The target is a DUF3139 domain-containing protein from Bacillaceae. The site engaged by the starting design, an 85-residue minibinder, centers on a long N-terminal helix whose hydrophobic face is flanked by charged residues. All structures and binding outcomes here are computed, not measured.

Target sequence: MKKKVVKILLVMSVGMNAYWLVKHYAFDRMYDPDEKEQIILNEMIQRTIESKDYQEIAKTKDIKAIESSMDKNKGGRYPYYFNVSVRTTEGTYLFGCSDEQCTDIEKYGETYSIYQDEKPRLPLE

Starting binder: LKEALIELLKRILEQVKQDAIDALNRAVIQQYGDKGNIEFPEVDPDKPPPPEVQDPNNIAFQEYLLAKAAIRFVNALIEELEADD

Backbone model:
Amino acid sequence: MKKKVVKILLVMSVGMNAYWLVKHYAFDRMYDPDEKEQIILNEMIQRTIESKDYQEIAKTKDIKAIESSMDKNKGGRYPYYFNVSVRTTEGTYLFGCSDEQCTDIEKYGETYSIYQDEKPRLPLE
Amino acid sequence: LKEALIELLKRILEQVKQDAIDALNRAVIQQYGDKGNIEFPEVDPDKPPPPEVQDPNNIAFQEYLLAKAAIRFVNALIEELEADD
């Protein structure tokens, strides 16, 4: 009994530490923008709001949120792994760089909205 | 001692379940840029995640798979301890 408990404690300790090390070094680094990357993301938000595609969306739909993100896993190479999401009641619209120099920010995709059946809520409670 | 270890493992299990939920939420956000009301209140190793987030190249989905493996690992340890009555 005591030998088995000590053995399981040892196995648990090794296994959980390995899990936490892999999680930290393999995964957290892909999504955390550094200072320079955050400046780029902030500028991309500004350019998204100024874009023709955004203005057309904003004319007909209620904007719920505008968020930036970085995903070095799925976004491909620089600068395409930067993304701006425009959430509306009717869908989420995805904006990104049009080319390697990020000359323009363009809408490149959409997904359905989890708010499809809800109205925006203001004022805040 | 055995009972204390089982309680510790159950607490670790809850933490790893939360890690899996967080990773799934991140995979949805990274895949579609959508945030907020999508919740996975309980991770079940035997249930598939939503199809739109099952992309092996999505790092957050890979993180979910790792957390799911950790859930199975912790459960196996609990079962081994409980079987030794």
């Amino acid at each position: 009994m005591k030998k088995k408990v000590v053995k399981i404690l040892l196995v648990m300790s090794v296994g959980m530490n390995a899990y936490w090390l892999v999680k930290h070094y393999a995964f957290d680094r892909m999504y955390d923008p550094d200072e320079k990357e955050q400046i780029i993301l902030n500028e991309m938000i500004q350019r998204t709001i100024e874009s023709k595609d955004y203005q057309e969306i904003a004319k007909t739909k209620d904007i719920k949120a505008i968020e930036s993100s970085m995903d070095k896993n799925k976004g491909g190479r620089y600068p395409y792994y930067f993304n701006v999401s425009v959430r509306t009641t009717e869908g989420t619209y995805l904006f990104g760089c049009s080319d390697e120099q990020c000359t323009d920010i363009e809408k490149y995709g959409e997904t359905y909205s989890i708010y499809q059946d809800e109205k925006p809520r203001l004022p805040l409670e | 001692l055995k009972e204390a270890l089982i309680e510790l493992l159950k607490r670790i299990l809850e933490q790893v379940k939360q890690d899996a939920i967080d990773a799934l939420n991140r995979a949805v956000i990274q895949q579609y840029g959508d945030k907020g009301n999508i919740e996975f209140p309980e991770v079940d190793p035997d249930k598939p995640p939503p199809p739109e987030v099952q992309d092996p190249n999505n790092i957050a989905f890979q993180e979910y798979l790792l957390a799911k493996a950790a859930i199975r690992f912790v459960n196996a340890l609990i079962e081994e301890l409980e079987a030794d009555d």

The binder lays two helices along this face. Each variant is compared with the parent sequence, the best design so far.

## Variant 1

I59L+A67F+V74L is predicted to reduce binding. Binder Ile59 rests against target Phe27, Met30 and Asn73, while binder Ala67 and Val74 only graze the target. The larger side chains may crowd the interface, but the variant has no reliable pose to confirm this.

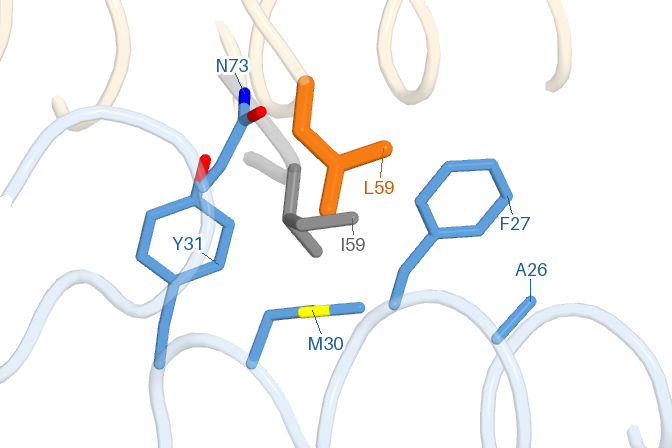
I59L near target Phe27, Met30 and Asn73, with the old side chain gray, the new one orange and target residues blue. Throughout, dashed lines are the polar contacts of just the one model drawn; the description keeps to bonds found in a majority of the models.

## Variant 2

Against the target, I12W+I38F+D84W is expected to perform worse than the parent sequence. Binder Ile12 contacts target Met16, and binder Asp84 forms a salt bridge with target Lys4. Tryptophan may be too bulky for the first role and lacks the charge for the second, although the new arrangement is uncertain.

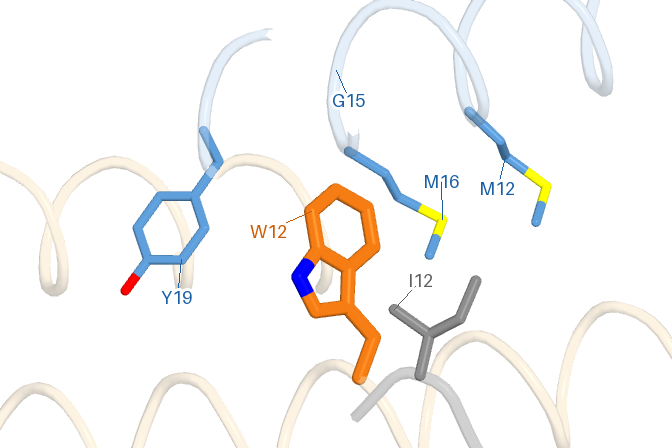
I12W near target Met12, Met16 and Tyr19.

## Variant 3

Per the model, D19N+F73H+L77M probably lowers affinity. Binder Phe73 covers target Val11, Met12, Gly15 and Met16. Glycine leaves a hollow in a helix surface that suits a nonpolar ring, so the more polar histidine is a plausible liability. No dependable complex emerges, and the other mutations may contribute.

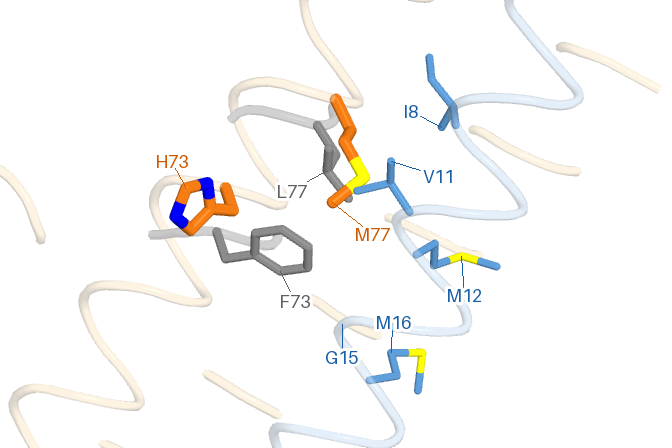
L77M and F73H near target Ile8, Met12 and Gly15.

## Variant 4

With L66I+F73L+E80Y, predicted binding goes down. Binder Leu66 sits among target Tyr19, Val22 and Phe27, and binder Glu80 pairs with target Lys4. The variant, which cannot be placed reliably, reshapes the former, removes the latter's charge and loses the ring at position 73. Any of these could matter.

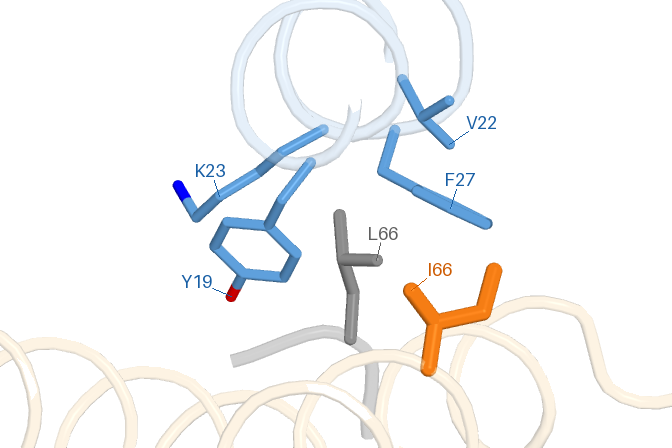
L66I near target Tyr19, Val22 and Phe27.

## Variant 5

I12V+V16T+E63Q is predicted to perform on par with the parent sequence, which is retained. Binder Val12 and Thr16 preserve the contacts with target Met16 and Tyr19, respectively. Binder Gln63 replaces a like-charge approach to target Asp28 with a hydrogen bond, and binder Arg26 gains a salt bridge to the same aspartate. These attractive contacts bring no evident net benefit.

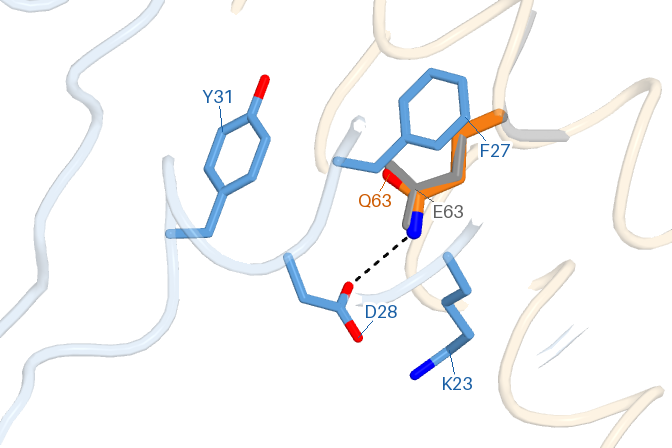
E63Q near target Phe27 and Asp28, with the old binder laid onto the new pose.

## Variant 6

D19V+I38M+E63M probably lowers affinity, according to the model. Binder Asp19 hydrogen-bonds to target Tyr19 and lies against target Lys23. Valine can neither accept that bond nor complement the lysine's charge, a possible explanation in the absence of a trustworthy pose.

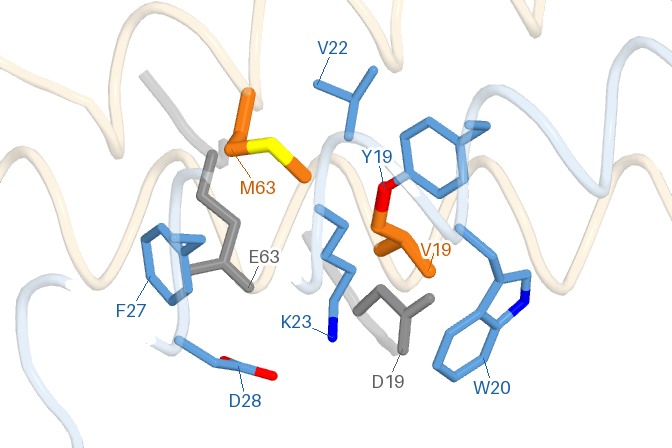
E63M and D19V near target Tyr19, Lys23 and Phe27.

## Variant 7

Computed binding falls with D19E+A60I+D84M. Glutamate keeps the charge at binder position 19 but may overreach target Tyr19, while methionine at 84 cannot form the salt bridge to target Lys4. The variant's own contacts remain unresolved.

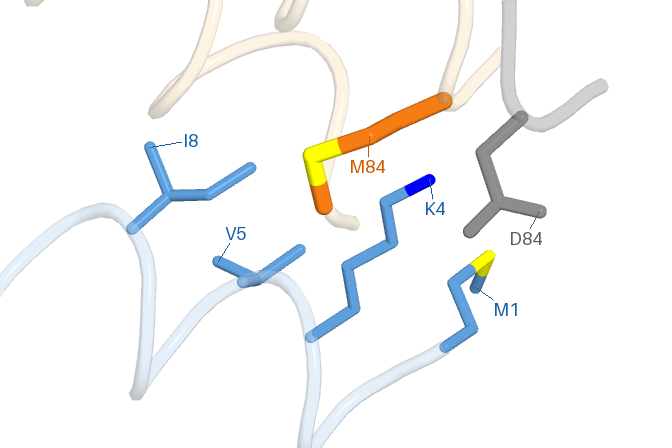
D84M near target Met1 and Lys4, with the variant laid onto the earlier pose.

## Variant 8

D19F+Y32F+L77M is expected to fare worse than the parent sequence. Phenylalanine at binder position 19 cannot hydrogen-bond to target Tyr19, and flexible methionine may fit target Ile8 and Met12 less well than binder Leu77. No pose is well defined. Every Asp19 replacement has accompanied a decline, though never as a lone mutation.

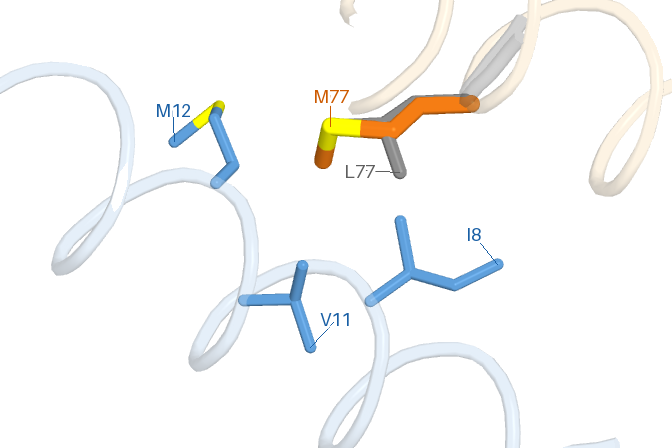
L77M near target Ile8, Val11 and Met12, with the variant laid onto the earlier pose.

## Variant 9

Per the model, Y32A+N37E+E39K probably boosts affinity greatly, and it becomes the parent sequence. None of the three original side chains holds a steady target contact. Now the binder shifts and engages the target's strands: binder Glu37 and Lys39 both meet target Glu110, although only the lysine complements its charge.

Binder Ile38 forms a backbone-to-backbone hydrogen bond with that glutamate, and binder Val28 and Ile29 settle on target Thr111 and Leu94, respectively. Binder Ala32 only brushes target Leu94 and Tyr108, so removing the bulky tyrosine may make room for this approach. The mutations share the credit.

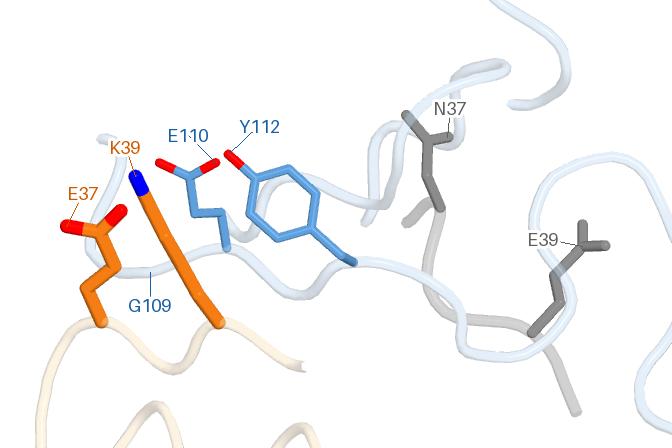
N37E and E39K near target Glu110 and Tyr112, with the old binder laid onto the new pose.

## Variant 10

With V16L+N25E+Q62I, predicted binding rises sharply, and all three mutations are carried forward. Binder Leu16 reaches target Met16 as well as Tyr19. Where binder Asn25 had no steady partner, Glu25 forms a salt bridge with target Arg87 and leans on target Tyr112, plausibly securing the hold on the strands.

Binder Ile62 largely withdraws from target Phe27. Elsewhere, binder Glu63 gains a salt bridge to target Lys23, and binder Ile38 loses its backbone hydrogen bond.

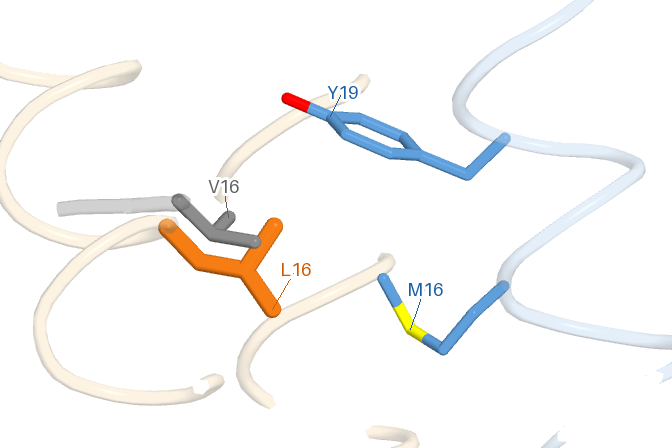
V16L near target Met16 and Tyr19.

## Variant 11

Q30R+F40Y+E63A is predicted to perform worse than the new parent sequence. Binder Ala63 still touches target Phe27 but gives up the salt bridge to target Lys23 and a hydrogen bond to target Tyr31. Binder Glu25 also loses target Arg87. A new hydrogen bond from binder Arg30 to the backbone of target Asn73 apparently fails to compensate.

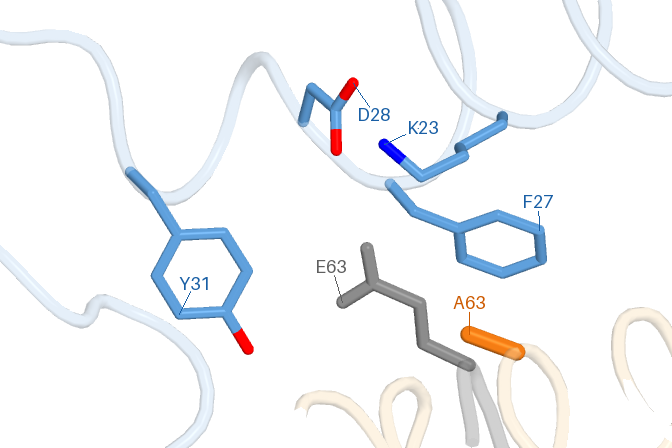
E63A near target Lys23, Phe27 and Tyr31.

## Variant 12

The model suggests that L1F+L9M+R26Q lowers affinity greatly. Binder Leu1, Leu9 and Arg26 contact target Val5, Met12 and Tyr31, respectively. Removing the arginine should relieve repulsion from target Lys23, so disturbed packing may outweigh that relief. Without a credible pose, the size of the loss is unexplained.

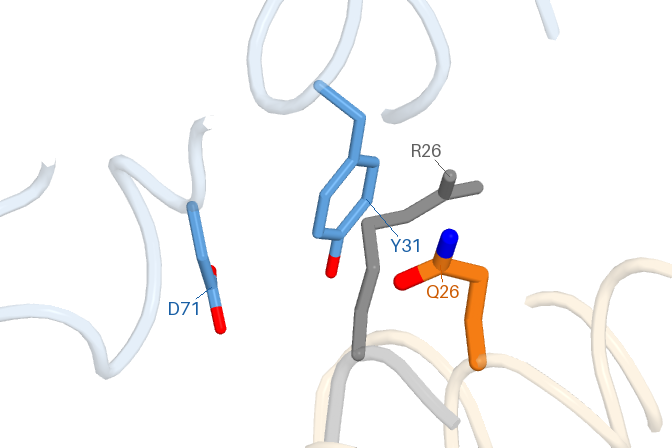
R26Q near target Tyr31 and Asp71.

## Variant 13

Predicted binding drops steeply with E42A+I62R+F73T. Binder Glu42 and Ile62 are marginal to the interface, whereas binder Phe73 is central. Small, polar threonine probably cannot cover the patch around target Gly15, consistent with the earlier histidine and leucine variants. The pose is uncertain, however, and the added arginine may also hurt.

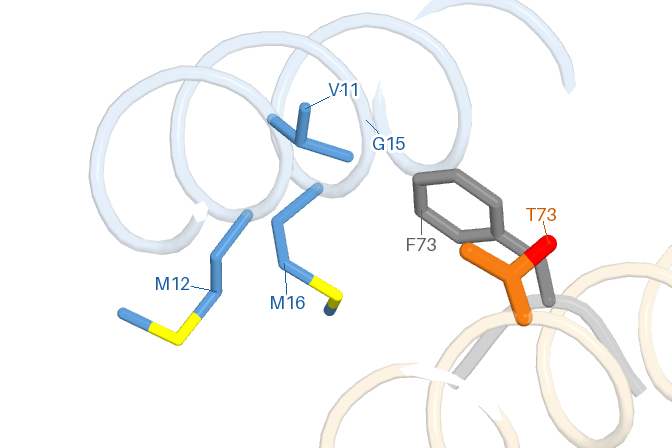
F73T near target Val11, Met12, Gly15 and Met16.

## Variant 14

Against the target, K39V+F40Y+E63A is expected to perform far worse than the parent sequence. Binder Lys39 forms a salt bridge with target Glu110, but valine makes no lasting contact. Binder Ala63 again forfeits its polar partners, although binder Tyr40 now rests on target Tyr112. Variant 11 shares two of these mutations and suffers less, suggesting that Lys39 matters, though that variant also carries Q30R.

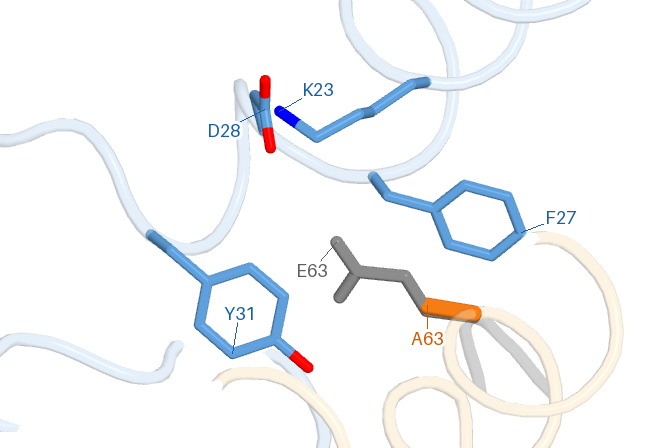
E63A near target Lys23, Asp28 and Tyr31.

## Variant 15

Per the model, E25H+K39P+L81Y probably weakens binding. Binder His25 hydrogen-bonds to target Tyr112, and binder Tyr81 reaches target Val5 as well as Ile8. The likely cost lies in the lost salt bridges to target Arg87 and Glu110, and in binder Leu77 and Glu80 losing contact with target Ile8.

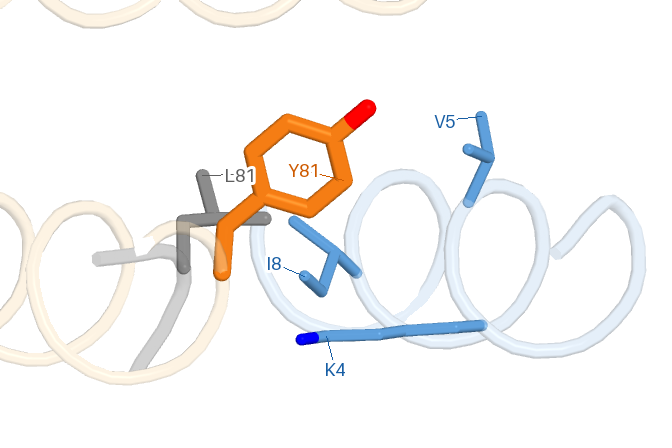
L81Y near target Lys4, Val5 and Ile8.

## Variant 16

With E14A+L16V+E37G, predicted binding stays about level, and the parent sequence stands. Binder position 14 has no steady contact either way. Binder Val16 releases target Met16, and Gly37 in the binder loses both a salt bridge to target Lys107 and a repulsion from target Glu110, effects that may cancel. The tolerated return to valine suggests that Leu16 is not the main source of the gain in variant 10.

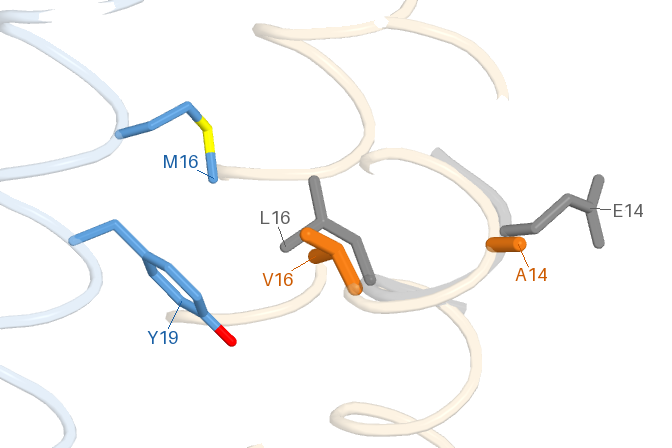
L16V and E14A, with target Met16 and Tyr19.

## Variant 17

L16E+L66I+E80K is predicted to perform far worse than the parent sequence. Binder position 16 acquires a charge where leucine lay against target Met16 and Tyr19, and binder Lys80 would repel target Lys4. Isoleucine at binder position 66 also favors a helix less than leucine does. These remain inferences, since no reliable complex is obtained.

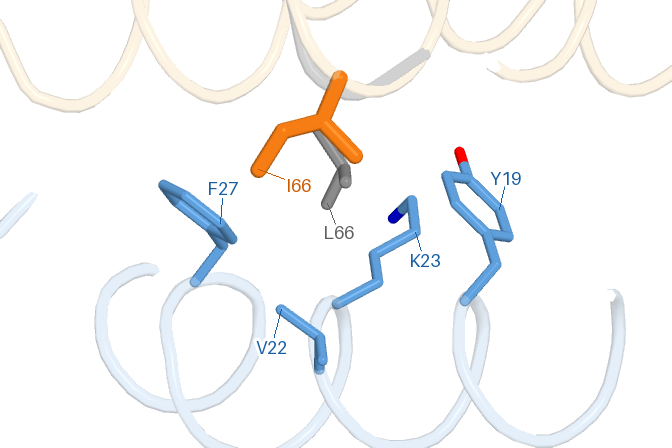
L66I near target Tyr19, Val22 and Phe27, with the variant laid onto the earlier pose.

## The resulting design

The best design is variant 10, which differs from the start by V16L+N25E+Y32A+N37E+E39K+Q62I. It is predicted to bind far better, and its interface is modelled with confidence.

Final sequence: LKEALIELLKRILEQLKQDAIDALERAVIQQAGDKGEIKFPEVDPDKPPPPEVQDPNNIAFIEYLLAKAAIRFVNALIEELEADD

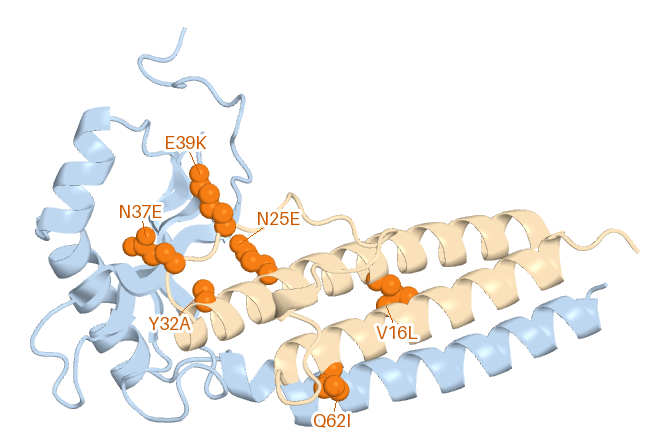
The final complex, with the target pale blue, the binder pale orange and side chains that differ from the start as orange spheres.

The predictions favor a hydrophobic stripe along the target helix. Binder Phe73 covers target Gly15, binder Leu66 sits among target Tyr19, Val22 and Phe27, and aliphatic binder residues at 8, 9, 12, 77 and 81 cover target Ile8, Met12 and Met16. Acidic side chains suit the edges, with binder Asp19 facing target Tyr19, binder Glu63 facing target Lys23 and Tyr31, and binder Glu80 facing target Lys4.

They also favor a second foothold on the target's strands, with binder Glu25 and Lys39 paired to target Arg87 and Glu110, nonpolar binder residues at 28 and 29, and perhaps a small one at 32. Because the mutations come in groups, individual assignments are tentative. On the binder, the predictions argue against replacing Phe73 or Asp19, putting charge into the hydrophobic stripe, and trading the salt bridges at 25, 39, 63 or 80 for other contacts.